# Nanobody mutations at a helical site on a DUF4142 protein

The target was a DUF4142 domain-containing protein from Bacteroidota, possibly a single domain of the full protein. Its site was mostly helical and mixed hydrophobic with charged side chains.

Target sequence: MKKMFIATSVVALLAVACDKDDENKVNNTDRDFVKLASISNNAEMMAGQLATTKATSPLVKAFGSHMVLEHNLAQSDLKTRGSEAGIAVSDTVDAEHKALMTYLNSLSGYSFDTAYMNSQVKDHQKTINFFQMEISGGQHQRIKSYANEYLPHIQQHFTRADSIRKAL

Starting nanobody (VHH, 114 residues): DVQLQESGGGLVQAGGSLRLSCAASGSLSSFIIVGWWRQAPGKEREFVARILLGGIIILADSVKGRFTISIDSAENTLALQMNRLKPEDTAVYYCFAQAFREYWGQGTQVTVSS

Numbering is sequential along each chain and follows no antibody scheme. All structures were computed, and every effect reported is a model's assessment of the interface, not a measurement.

At the start, the binder's CDR1 and CDR2 lay against target K126, N129, F130 and M133, while CDR2 also met N28, D32 and K35. Each variant was made from, and compared with, the best design up to that point, called the working design. All mutations were in the binder.

## 1. I32→N

I32 in CDR1 rested against target K126, N129, F130 and M133. Predicted affinity fell sharply, and no reliable binding pose emerged. With the surrounding loops as they were, this patch probably depended on isoleucine's nonpolar surface.

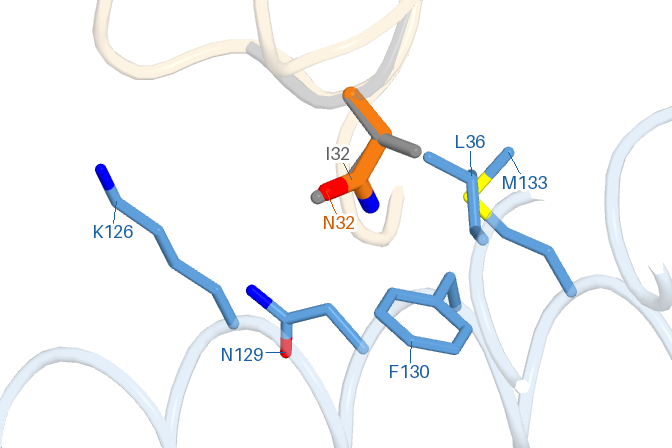
I32→N overlaid on the earlier pose near target K126, N129, F130 and M133, with the old side chain gray, the new one orange and target residues blue. Dashes in these pictures mark polar contacts in a single prediction; only those that persist from model to model count as bonds in the text.

## 2. L53→M/G54→D/A99→F

In CDR2, L53 contacted target K126 and F130, and G54 grazed D94 and E96; A99 in CDR3 brushed M133. A large fall in predicted affinity followed, leaving the pose uncertain. Aspartate beside two target acids may have been repelled, though the three effects could not be separated.

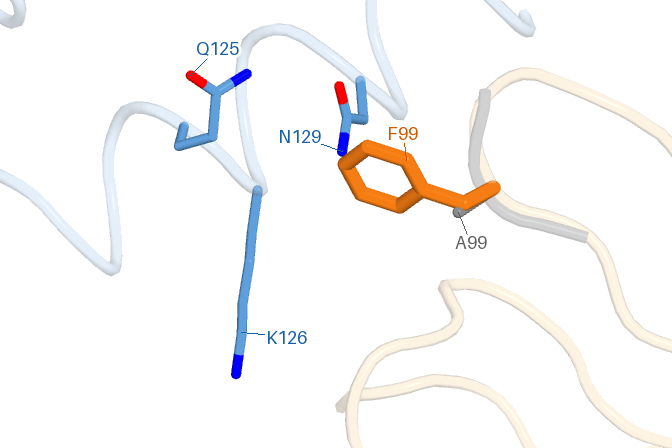
A99→F overlaid on the earlier pose near target Q125, K126 and N129.

## 3. E102→K

E102 in CDR3 had no consistent contact with the target. Predicted affinity rose, and this variant became the working design. Lysine made no lasting contact either, so the contacts did not explain the gain from this charge reversal.

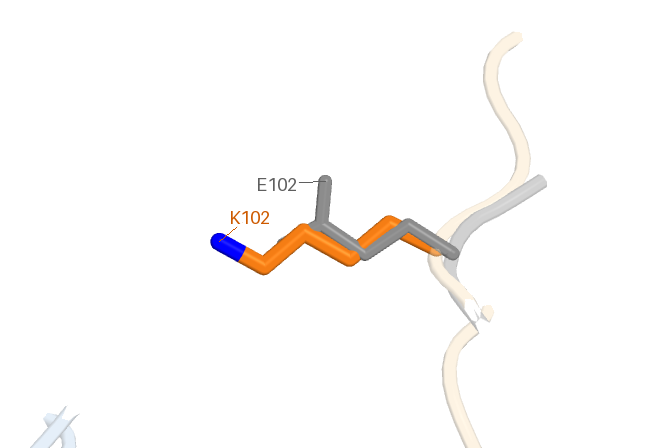
E102→K, with no target residue near enough to draw.

## 4. I33→V

I33 in CDR1 leaned on target M133. The mutation raised predicted affinity and was carried forward. Valine only skimmed target D32 and M133, but binder L53 gained contact with L36, and binder F100 with S136. Removing one carbon may have let the neighboring loops settle closer.

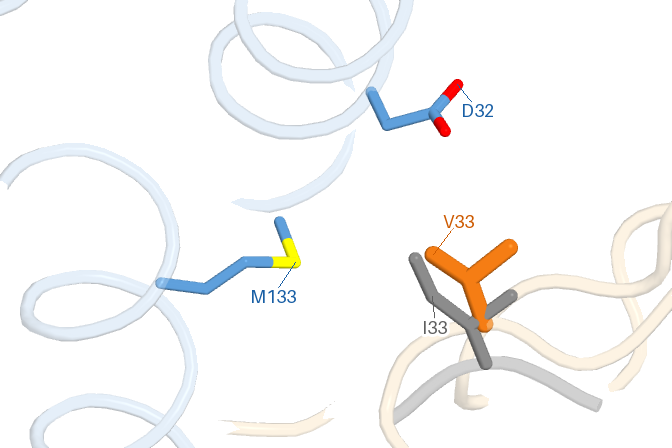
I33→V beside target D32 and M133.

## 5. A99→P

A99 made only glancing contact with target M133. Predicted affinity fell. Proline had no stable target contact, binder L53 lost L36 and F130, and binder F100 no longer rested on S136. Proline restricts the backbone and may have reshaped CDR3 in a way that did not suit this pose.

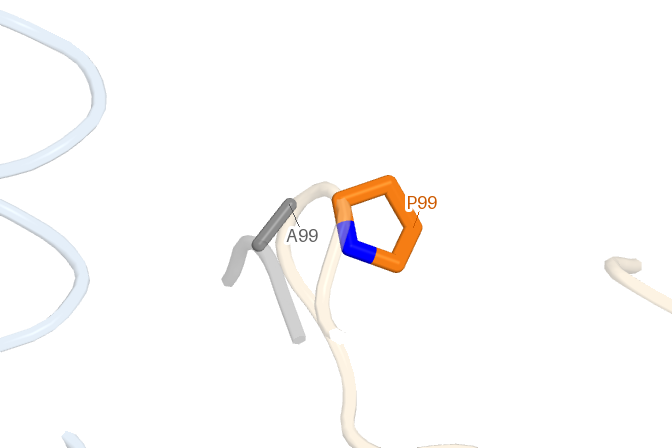
A99→P, with no target residue within drawing range.

## 6. L52→E

L52 in CDR2 lay against target D32. With glutamate there, predicted affinity fell steeply and the model could not place the binder confidently. The mutation probably both removed nonpolar packing and set two negative charges together.

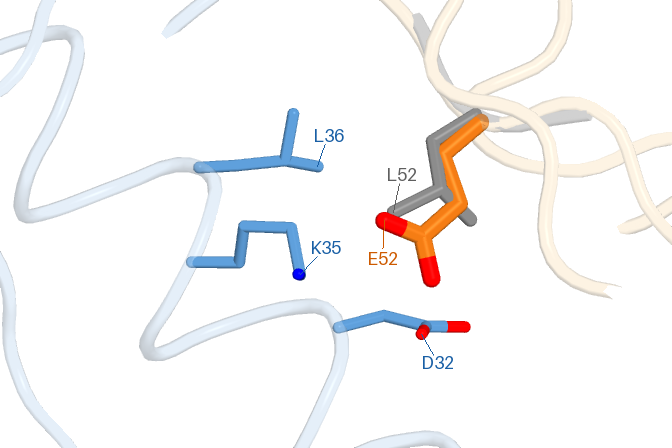
L52→E overlaid on the earlier pose near target D32, K35 and L36.

## 7. L53→E/G54→N/I58→D

L53 touched target L36, K126 and F130, while G54 lightly met D94 and E96, and I58, also in CDR2, grazed D32. Predicted affinity fell far, with no dependable pose. Two new acids near an acidic and hydrophobic surface were a plausible cause, but no mutation was isolated.

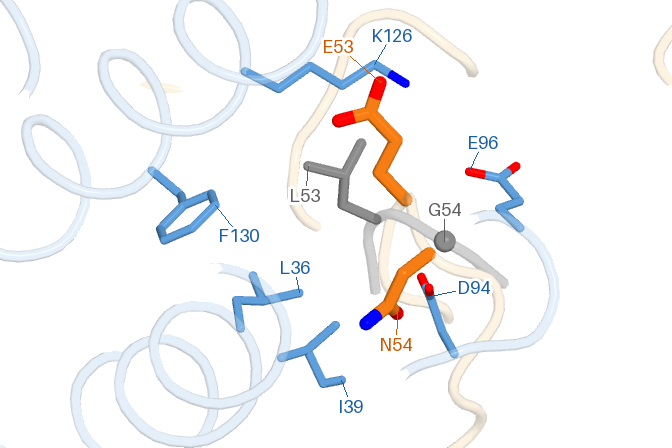
L53→E/G54→N overlaid on the earlier pose near target L36, D94, E96, K126 and F130.

## 8. L52→N

This variant again replaced the leucine lying against target D32. The fall in predicted affinity was large, and the pose was unresolved. Because asparagine is neutral and close to leucine in size, the result suggested that nonpolar character mattered here, beyond avoiding a negative charge.

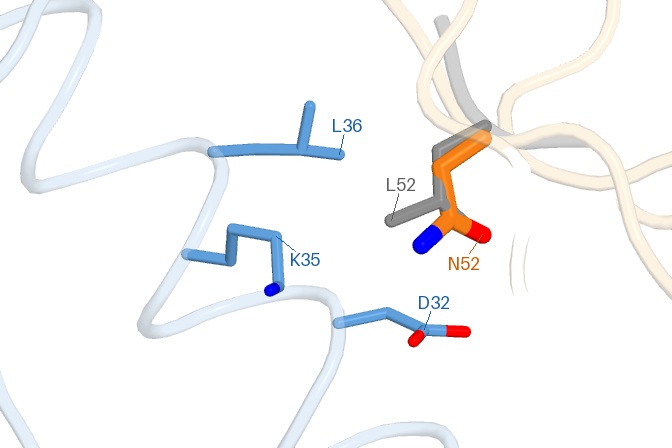
L52→N overlaid on the earlier pose near target D32, K35 and L36.

## 9. I58→W

I58 sat just within reach of target D32. Predicted affinity fell markedly. Tryptophan still only grazed D32, while binder L53 lost L36 and F130, and binder F100 lost its packing against S136. The large ring may have disturbed the binder's seating without adding useful contact.

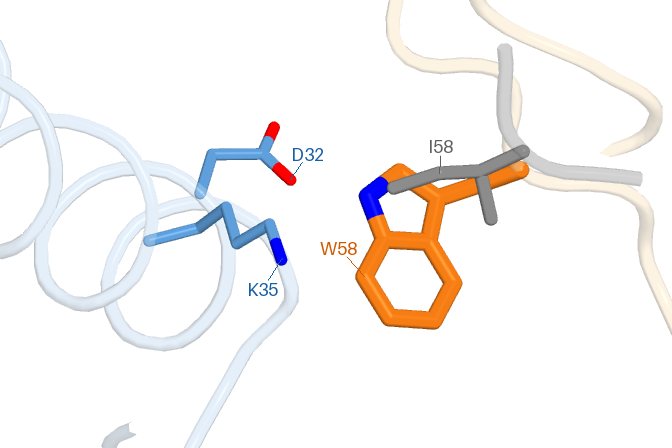
I58→W beside target D32 and K35.

## 10. G54→Q

G54 was in faint contact with the target's loop residues D94 and E96. The variant brought a fall in predicted affinity. Glutamine lay against E96, but its neighbor L53 lost target K126 and F130. A side chain here probably shifted CDR2, costing more than the new contact supplied.

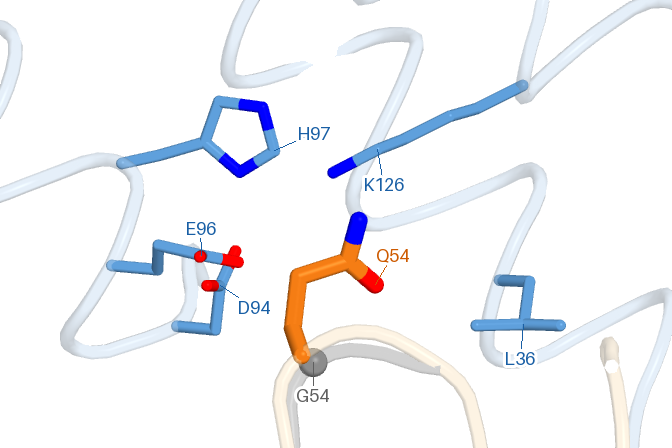
G54→Q among target L36, D94, E96, H97 and K126.

## 11. I32→N/A99→P/F100→V

I32 contacted target N129, F130 and M133, and A99 brushed M133. F100 in CDR3 rested on S136 and hydrogen-bonded to it through the backbone. Predicted affinity rose sharply, and this variant became the working design.

The pose shifted. Binder N32 hydrogen-bonded to the backbone of target N129 while still contacting F130 and M133, P99 grazed N129, and V100 lay against Q132. Elsewhere in the binder, V33 settled against target D32, L52 reached K35 and Q98 hydrogen-bonded to T29, although L53 lost F130.

I32→N and A99→P had each lowered predicted affinity alone in earlier backgrounds, and F100→V was never tried alone. The gain therefore belonged to the combination, which probably allowed a seating in which asparagine found a hydrogen-bond partner.

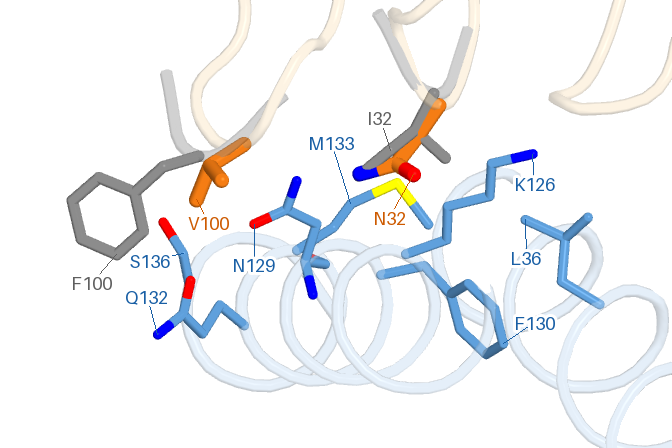
I32→N/F100→V beside target N129, F130, Q132, M133 and S136.

## 12. N32→D

Binder N32 hydrogen-bonded to the target's N129 backbone and touched F130 and M133. Predicted affinity fell heavily, and no trustworthy pose remained. Aspartate has nearly the same shape but lacks the amide donor, so it probably lost that bond while placing a charge against hydrophobic residues.

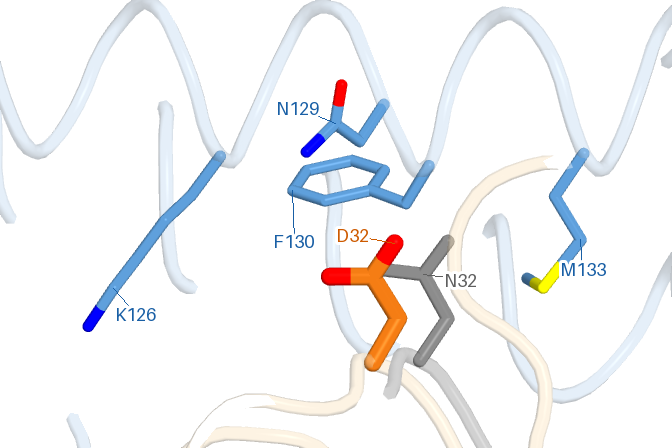
N32→D with target K126, N129, F130 and M133.

## 13. V33→Q/I58→Y/V100→F

V33 lay against target D32, I58 skimmed the same residue, and V100 contacted Q132. Together the mutations caused a large fall in predicted affinity and left the pose in doubt. All three enlarged side chains and may have crowded the shifted interface, though their separate shares were unknown.

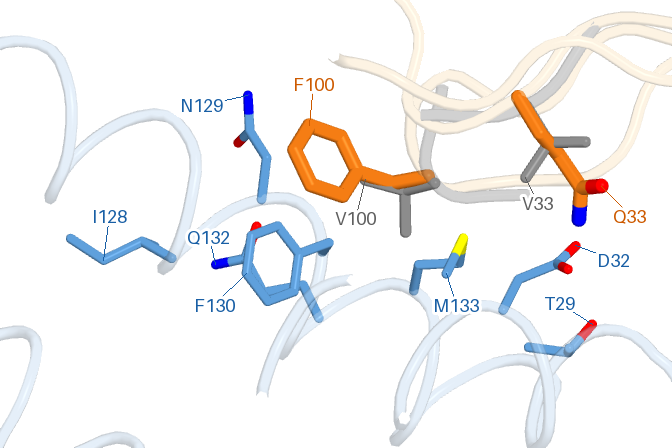
V33→Q/V100→F overlaid on the earlier pose near target T29, D32, N129, Q132 and M133.

## 14. V33→D/L52→H/I58→T

All three original residues met target D32, I58 only lightly, and L52 also covered K35 and L36. Predicted affinity fell steeply, with no convincing pose. The likely problem was a more polar surface around target D32, including a like charge, but no single mutation could be blamed.

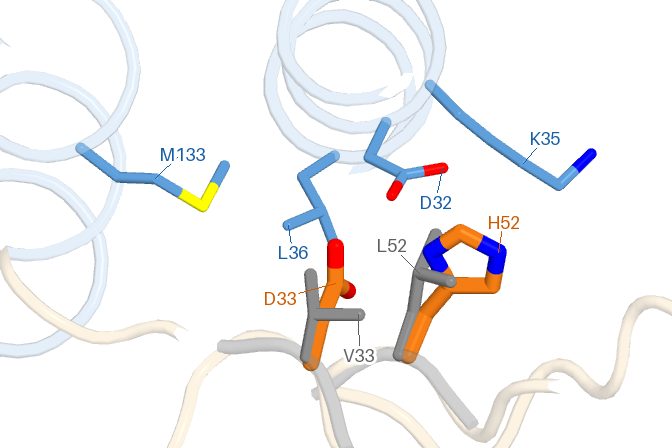
V33→D/L52→H overlaid on the earlier pose near target D32, K35, L36 and M133.

## 15. R50→L

R50 in CDR2 lay against target N28 and D32 and formed a salt bridge with the latter. Leucine produced a large fall in predicted affinity, and the binder could not be placed reliably. Losing the salt bridge probably left the target's aspartate without a charged partner.

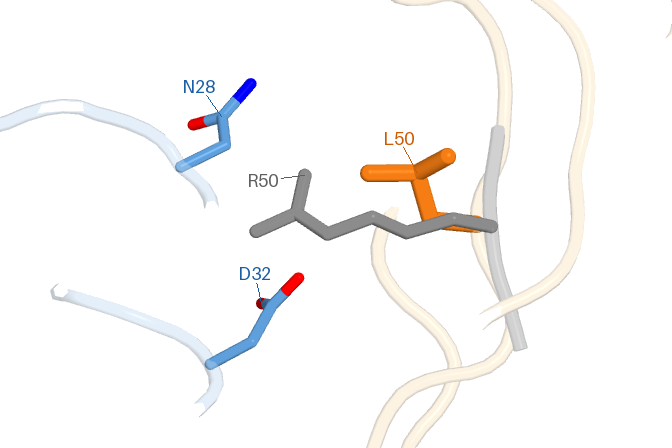
R50→L overlaid on the earlier pose near target N28 and D32.

## 16. R50→Q

This variant replaced the same arginine, which touched target N28 and paired with D32. Predicted affinity again fell sharply, without a settled pose. Glutamine can hydrogen-bond but is shorter and neutral, suggesting that the position needed arginine's charge, reach or both.

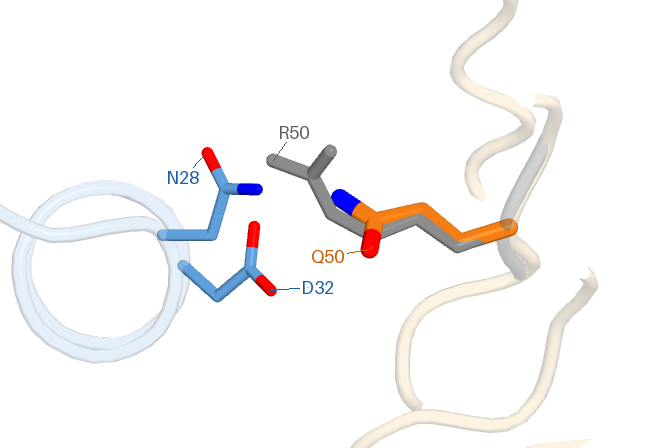
R50→Q overlaid on the earlier pose near target N28 and D32.

## 17. L52→I/L53→I/G54→A

L52 contacted target D32, K35 and L36, L53 rested on K126, and G54 grazed D94 and E96. Predicted affinity fell. I52 kept D32 and L36 but lost K35, I53 exchanged K126 for L36, and A54 brushed L36, I39 and D94. The loop remained nonpolar, so shape probably mattered, whether through isoleucine's branching or the added methyl at position 54.

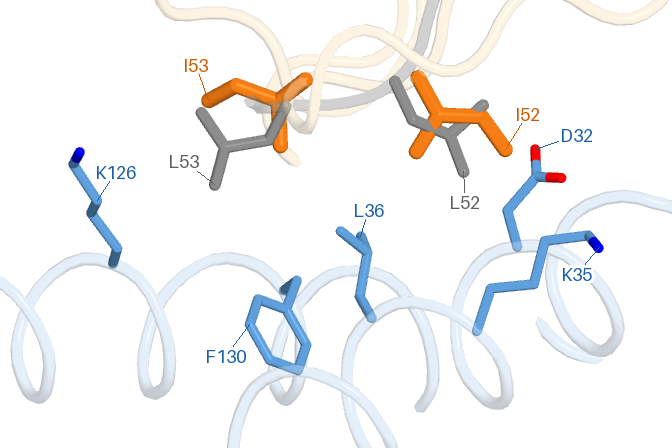
L52→I/L53→I among target D32, K35, L36, K126 and F130.

## Final design and the target's preferences

Variant 11 was the best overall, carrying I32→N/I33→V/A99→P/F100→V/E102→K. Its interface was modelled with confidence, and its predicted affinity was far above that of the start.

Final sequence: DVQLQESGGGLVQAGGSLRLSCAASGSLSSFNVVGWWRQAPGKEREFVARILLGGIIILADSVKGRFTISIDSAENTLALQMNRLKPEDTAVYYCFAQPVRKYWGQGTQVTVSS

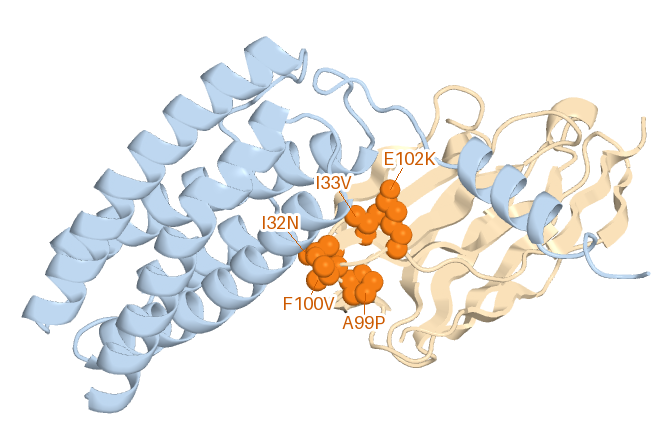
The final complex, with the target pale blue, the binder pale orange and side chains that differ from the start shown as orange spheres.

The predictions favored arginine at binder position 50, paired with target D32, and a compact nonpolar surface around it: V33 against that same aspartate and L52 across D32, K35 and L36. Binder L53 and I56 added packing against target K126 and K35, respectively, although I56 was never varied. Glycine was preferred at position 54.

At target N129, F130 and M133, the predictions favored a neutral amide at binder position 32, but only in the company of P99 and V100. In that arrangement V100 met target Q132, and the unvaried Q98 hydrogen-bonded to T29 and touched M133. Lysine was preferred to glutamate at position 102 for no evident structural reason.

The changes to avoid, according to the predictions, were loss of R50, polar residues at 52, aspartate at 32 and a bulky ring at 58. Added acids near target D32, D94 and E96 also appeared unfavorable, though most were tried only in combination.